# Side-chain substitutions in a minibinder against dihydrofolate synthase / folylpolyglutamate synthase

A site that mixes strand, helix and loop, and places hydrocarbon side chains among charged ones, poses a problem of desolvation: every polar group a binder covers gives up water and needs a partner in exchange. Here the site belongs to dihydrofolate synthase / folylpolyglutamate synthase from Bacilli. All structures and changes in binding are computed, and none is confirmed by measurement.

Target: MDGAHNPHAIKALLATLQERFADYRKEILFTCIKTKALEDMLDLLGAMPDTELTLTHFDDSRATDENVLEEAAKSRNLSYQGWQDFLEQKLTDKKEEKQTVRIVTGSLYFLSQVRAYLMERKNENGYTKD

Starting binder: QSKPYDDYASIQGKAVPLLKLVDGEPVFSKEMRKSIQELLESTKDPEERELIKGFIKLHDENS

Computed backbone of the complex, before any changes:
């Protein structure tokens, strides 16, 4: 197993979602570093009920190639979207009776870039405490 | 009206929420902070440890 992602981590996530968010609609944004386990992880994520799975790519030499992720999304009839665009997308289905949870996952390297992006967006006045 | 809960999973064999947003705003809890600390303590790779410390710093600045 690679140290960046694996099916065991995905199984643990899905167990948590089933335990805590069974009645929620789930939106999962996923990417990972290069791995032989990609198809296994996508099979697990795709089997989750009430879930919309979106694949993405991030800018790191370890990241799974964009064309590999885009082709995987196409073959599985999944959405493929830039992760910044996904994060800026507003939930517009407020009239739906189910609450929605968004999950961003797949790699610590990816998630650290997401964190940095979210922190920059938050700093509107240019003064922050470190 | 509830906003989606955003959650970030760990690559260390367990899902560990690293950052949670409610209505677009970060939410912090002692439970999350403890889980992230446990993830750090079980992580050997120095680069991965630095990534996890980035989340810990964010939590500590907001507690």
């Amino acid at each position: 197993m690679d140290g960046a992602h694996n099916p065991h981590a995905i199984k643990a996530l899905l167990a948590t979602l089933q335990e805590r968010f069974a009645d929620y609609r789930k939106e999962i944004l996923f990417t990972c570093i290069k791995t032989k386990a990609l198809e296994d992880m996508l099979d697990l994520l795709g089997a989750m009920p009430d879930t919309e799975l979106t694949l993405t790519h991030f800018d790191d030499s370890r990241a799974t190639d964009e064309n590999v992720l885009e082709e995987a999304a196409k073959s599985r009839n999944l959405s493929y979207q830039g992760w910044q665009d996904f994060l800026e997308q507003k939930l517009t289905d407020k009239k739906e009776e189910k609450q929605t949870v968004r999950i961003v996952t797949g790699s610590l390297y990816f998630l650290s870039q997401v964190r940095a992006y979210l922190m920059e967006r938050k700093n509107e006045n240019g003064y922050t405490k470190d | 009206q509830s906003k989606p809960y955003d959650d970030y999973a760990s690559i260390q064999g367990k899902a560990v929420p690293l950052l949670k947003l409610v209505d677009g705003e970060p939410v912090f809890s002692k439970e999350m902070r403890k889980s992230i600390q446990e993830l750090l303590e079980s992580t050997k790779d120095p680069e991965e440890r630095e990534l996890i410390k980035g989340f810990i710093k964010l939590h500590d600045e907001n507690s």

The 63-residue binder pairs its first strand with target Arg102 and Val104 and lays its second helix against the target helix bearing Leu108 and Arg115. Each candidate derives from the parent, the best design so far. Substitutions always refer to the binder.

(1) Gly13Asn is a probable large impairment of binding. The loop glycine only grazes target His8, Ala9 and Ala12, and with asparagine no reliable complex is modelled. The loop may need glycine's small size or backbone freedom.

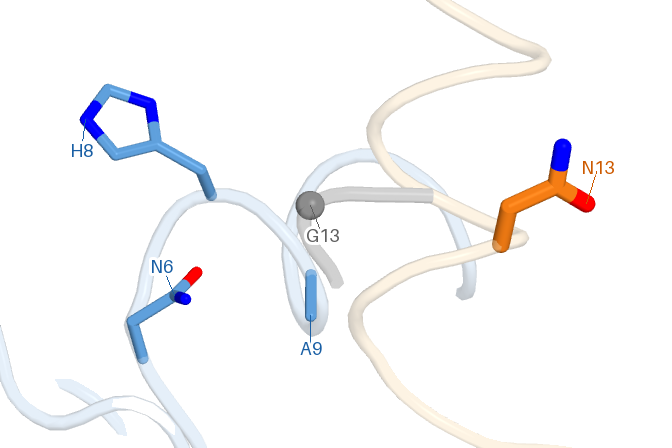
Gly13Asn near target Asn6, His8 and Ala9, with the old side chain gray, the new one orange and target residues blue. The close-ups each come from a single predicted structure, whose polar contacts are dashed; the discussion ignores those that don't recur across predictions.

(2) In terms of binding, Ile11Glu presumably makes the binder far inferior to the parent. The loop isoleucine lightly touches target Ala4, His5 and Ala9, whereas glutamate only brushes His8, in a different pose. A charge without a firm partner may be costly here.

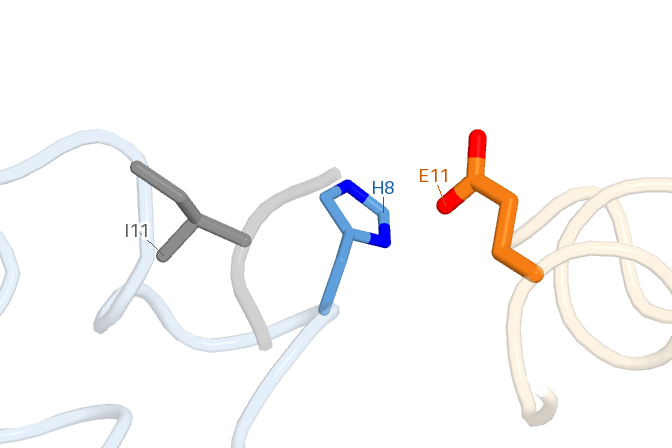
Ile11Glu beside target His8.

(3) With Pro4Ser, Asp7Lys and Gly54Gln, predicted binding gets much worse. In the first strand, position 4 loses its light contact with target residues 100–102, and position 7 its backbone hydrogen bonds to Arg102 and Val104. The binder docks differently, with helical Gln54 hydrogen-bonding to target Ser112 and Arg115. Lost strand pairing plausibly outweighs these bonds, though no substitution is isolated.

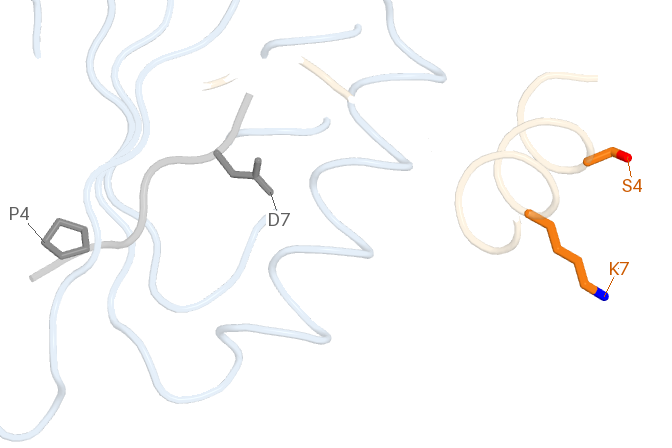
Asp7Lys and Pro4Ser, with no target residue close enough to draw.

(4) Compared with the parent, the binder carrying Asp6Leu shows a predicted gain in affinity. Aspartate rests against target Arg102, while leucine packs against Leu87 and Val104 and forms a backbone hydrogen bond with Arg102. Covering these nonpolar residues with hydrocarbon probably explains the gain. This candidate becomes the parent.

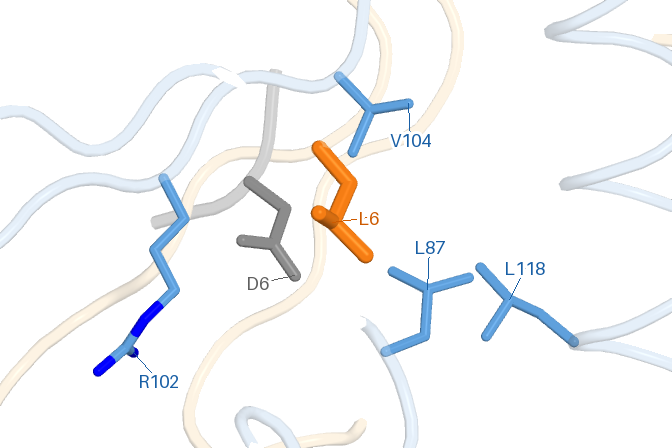
Asp6Leu among target Leu87, Arg102, Val104 and Leu118.

(5) Tyr8Gln, Leu51Met and Phe55Leu together are a probable severe impairment. In the parent, Tyr8 in the strand skims target Val104, Thr105 and Leu111. On the helix, Leu51 packs against target Leu108 and Tyr109, and Phe55 against Leu111, Ser112 and Arg115. The candidate yields no trustworthy pose. Removing two aromatic rings may contribute, but the effects cannot be separated.

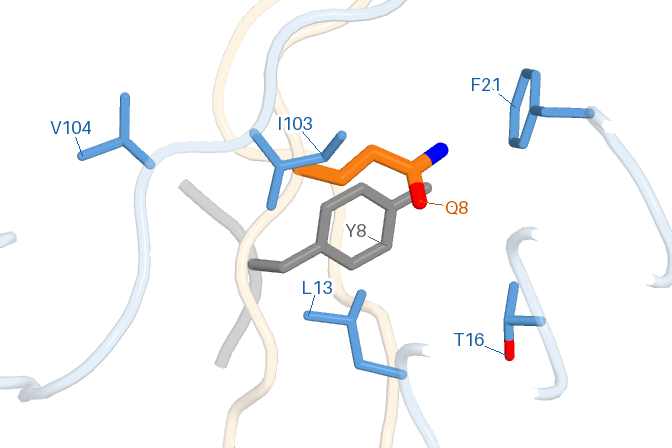
Tyr8Gln with target Leu13, Thr16, Phe21, Ile103 and Val104.

(6) Leu51His presumably leaves the binder inferior to the parent in affinity. Histidine keeps leucine's contacts with target Leu108 and Tyr109 and adds hydrogen bonds to Ser112 and, through backbone, Arg115. Elsewhere, binder Tyr5 leaves target Phe21 and binder Ile11 leaves target Ala4. The new bonds may not repay the burial of a polar ring.

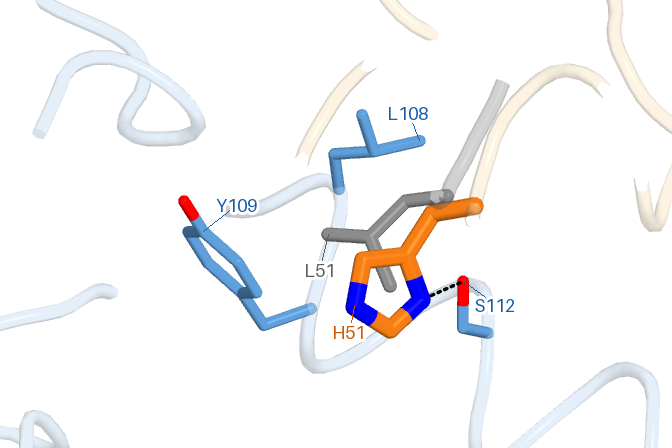
Leu51His against target Leu108, Tyr109 and Ser112.

(7) With Ala15Glu, binding is expected to get much worse. The loop alanine sits against target Leu13 and Thr16. Glutamate hydrogen-bonds to Thr16 but gives up Leu13, suggesting that a long, charged side chain fits this spot poorly.

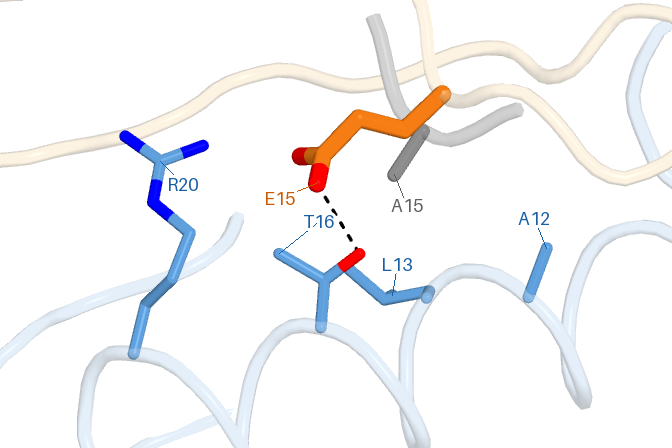
Ala15Glu near target Ala12, Leu13, Thr16 and Arg20.

(8) The binder carrying Glu25Asp shows essentially no change in predicted affinity. The loop glutamate just reaches target Lys122, and the shorter aspartate has no lasting contact. This peripheral interaction seems to contribute little, and the parent is retained.

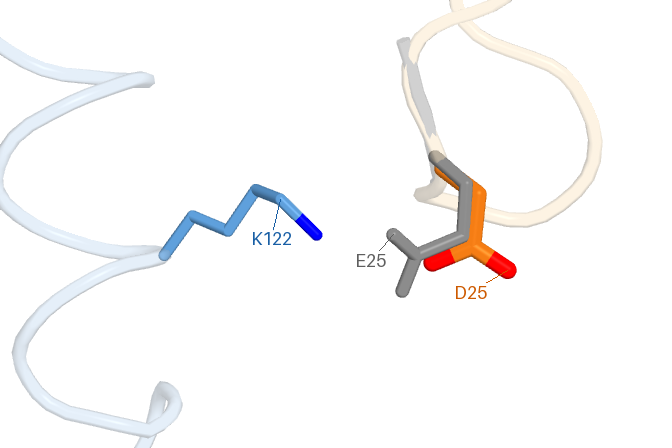
Glu25Asp near target Lys122.

(9) Asp7Phe is a probable large improvement in binding. Aspartate offers only a backbone hydrogen bond to target Val104, whereas the phenyl ring packs among Leu87, Val104, Leu111, Val114 and Leu118. The pose shifts, and binder Pro4 replaces Tyr5 in pairing with the backbone of target Arg102. Burying a ring in this aliphatic patch is the likely benefit. The candidate becomes the parent.

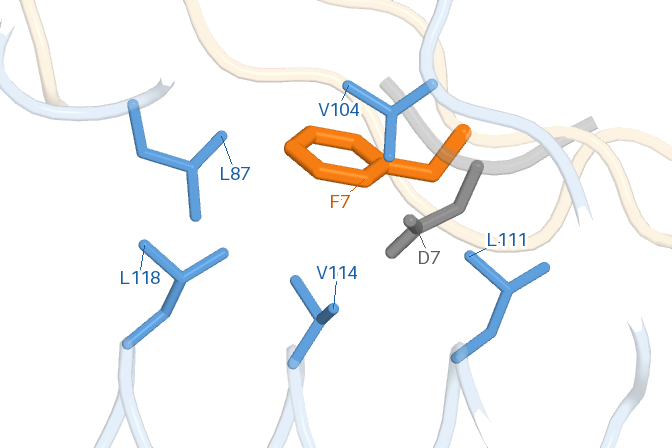
Asp7Phe among target Leu87, Val104, Leu111, Val114 and Leu118.

(10) Lys3Glu, Phe7Tyr and Ala9Phe presumably make binding far weaker than the parent's. Position 3 keeps target Leu91 and trades Thr92 for Thr100, while Tyr7 loses Leu111 and Leu118. Phe9 reaches target His5, Ser107, Leu108 and Leu111, where alanine makes only glancing contact, but neighboring Ser10 loses its backbone bond to target Gly106. A buried hydroxyl or a crowded loop could be responsible.

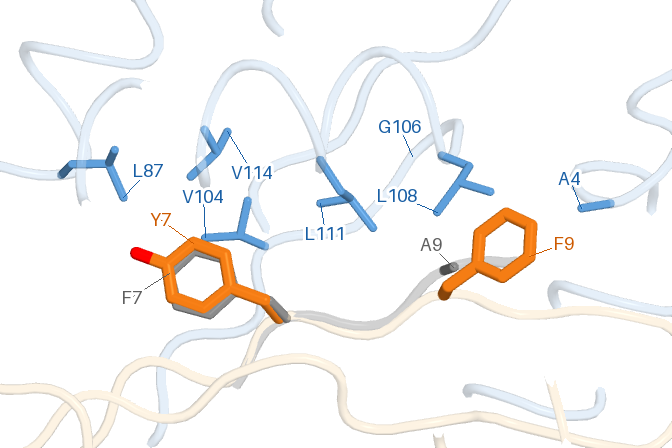
Phe7Tyr and Ala9Phe with target Ala4, Leu87, Val104, Gly106, Leu108, Leu111 and Val114.

(11) With Ala9Pro, modelled binding gets worse. The loop alanine grazes target Gly106 and Leu111, and proline instead meets the target's own Ala9. As the pose shifts, binder Lys3 loses target Leu91, and binder Tyr5 loses Phe86 and a hydrogen bond to Arg102. Proline's constrained backbone may sit poorly with this parent's strand placement.

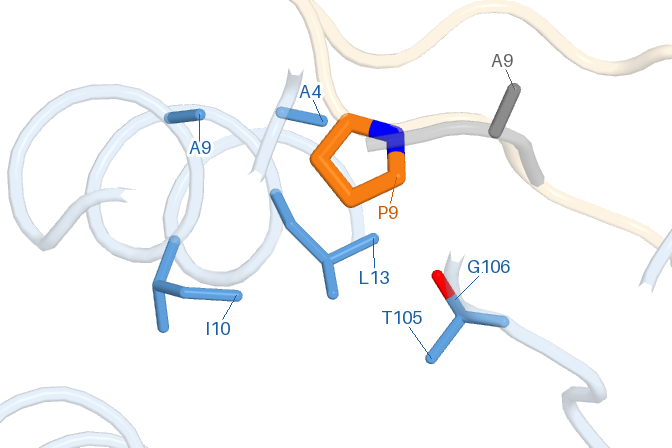
Ala9Pro near target Ala4, Ala9, Ile10, Leu13, Thr105 and Gly106.

(12) The binder carrying Leu51Asn shows a large predicted loss of affinity. Asparagine hydrogen-bonds to target Tyr109 in a different pose, but loses Leu108 and the backbone bond to Arg115. As with histidine, polar bonding appears a poor exchange for leucine's packing.

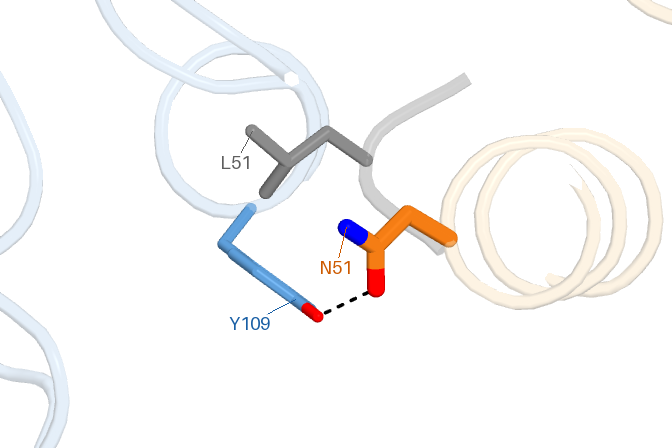
Leu51Asn beside target Tyr109.

(13) Ala9Glu is a probable impairment of binding. In place of alanine's slight contacts, glutamate hydrogen-bonds to target His5 and Thr105 and lies against Ala9 and Leu13. The pose moves, and binder Pro4 loses target Val101 and its backbone pairing with Arg102. Disturbed pairing and a partly buried charge may offset the added bonds.

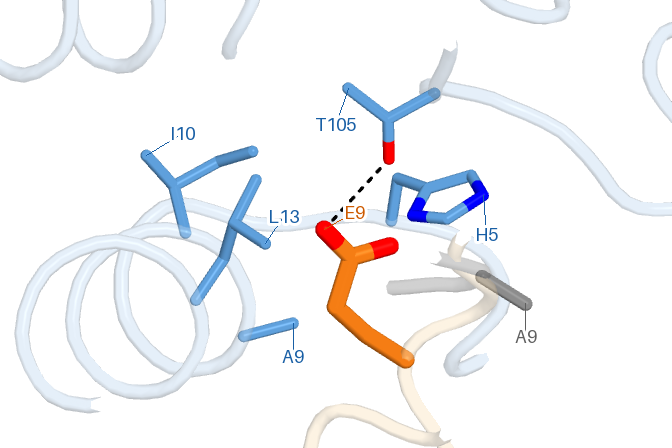
Ala9Glu among target His5, Ala9, Ile10, Leu13 and Thr105.

(14) Ala15Leu, Gly54Asp and Leu58Ala presumably make the binder far inferior to the parent in affinity. Leu15 extends from target Leu13 to Thr16, Phe21 and Ile103. On the helix, however, position 54 loses its faint contact with target Arg115, and position 58 no longer packs against Arg115 and Met119. The pose shifts, and Pro4 again unpairs from target Arg102. Weakened helix packing is one possible cause among several.

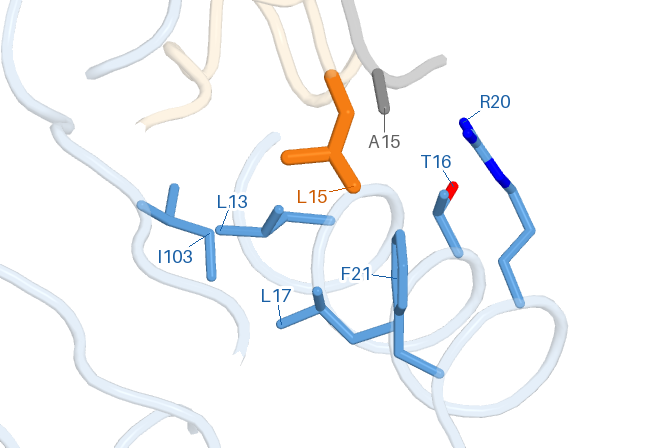
Ala15Leu near target Leu13, Thr16, Leu17, Arg20, Phe21 and Ile103.

(15) With Pro4Met, Tyr5Trp and Ala9Pro, predicted binding gets better. Position 4 exchanges target Val101 and backbone pairing with Arg102 for packing against Leu87, Lys90, Leu91, Arg102 and Val104. Position 5 moves from target Phe86 and Leu87 to Phe21 and Ile103, its backbone now pairing with Arg102 and Val104. Pro9 nestles against target Ala4, Ala9, Ile10 and Leu13. In the shifted pose, binder Leu6 occupies the Val104, Leu111 and Val114 patch, and Phe7 faces Leu13 and Phe21. Since Ala9Pro alone is unfavorable, the gain presumably requires one or both larger side chains. All three substitutions pass to the new parent.

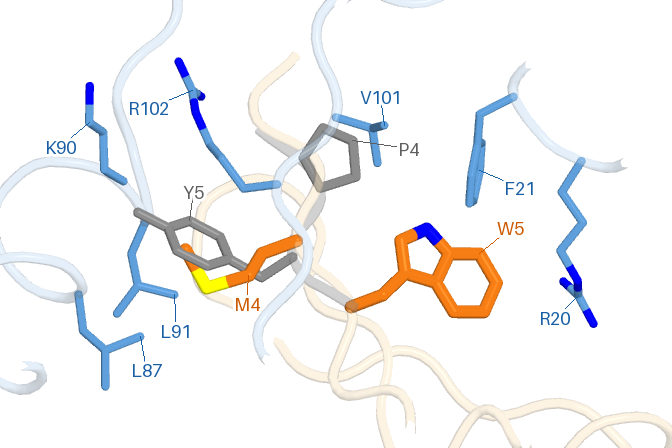
Tyr5Trp and Pro4Met with target Arg20, Phe21, Leu87, Lys90, Leu91, Val101 and Arg102.

(16) Compared with the parent, the binder carrying Leu6Phe, Ala15Asp and Glu31Ser shows a predicted loss of affinity. The pose shifts, and position 6 leaves the Val104, Leu111 and Val114 patch for target Phe21, Val101 and Ile103, with backbone bonds to Arg102 and Val104. Asp15 hydrogen-bonds to target Thr16 but, like glutamate earlier, loses Leu13. Position 31, in the first helix, has no persistent target contact either way. The displaced strand or the added charge may be responsible.

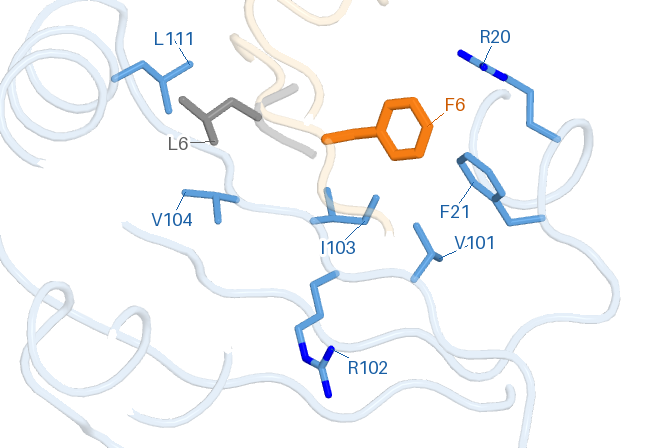
Leu6Phe with target Arg20, Phe21, Val101, Arg102, Ile103, Val104 and Leu111.

Candidate 15 is the best design overall, carrying Pro4Met, Tyr5Trp, Asp6Leu, Asp7Phe and Ala9Pro. Its interface is modelled with confidence, and its predicted binding is far better than the starting binder's.

Final binder: QSKMWLFYPSIQGKAVPLLKLVDGEPVFSKEMRKSIQELLESTKDPEERELIKGFIKLHDENS

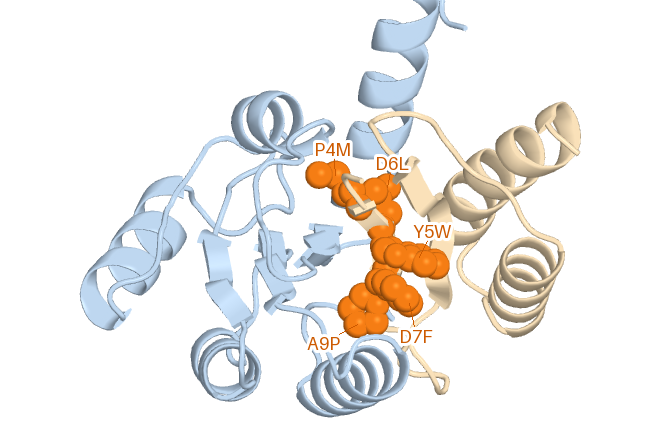
The final complex, with the target pale blue, the binder pale orange and side chains that differ from the start as orange spheres.

The predictions favor a binder strand that pairs with the backbone of target Arg102 and Val104 and carries hydrophobic side chains on both faces. On one face, Met4 and Leu6 cover target Leu87, Leu91, Val104, Leu111 and Val114. On the other, aromatic Trp5 and Phe7 cover Leu13, Leu17, Phe21 and Ile103. Pro9 is favored only alongside the changes at positions 4 and 5.

The predictions also favor keeping glycine at binder position 13, isoleucine at 11 and alanine at 15. On the helix they favor Leu51 against target Leu108 and Tyr109, with Phe55 and Leu58 extending the packing to Arg115 and Met119, although those two are changed only in combinations. They disfavor acidic residues at binder positions 6, 7, 9, 11 and 15 and polar replacements for Leu51, even where these add hydrogen bonds.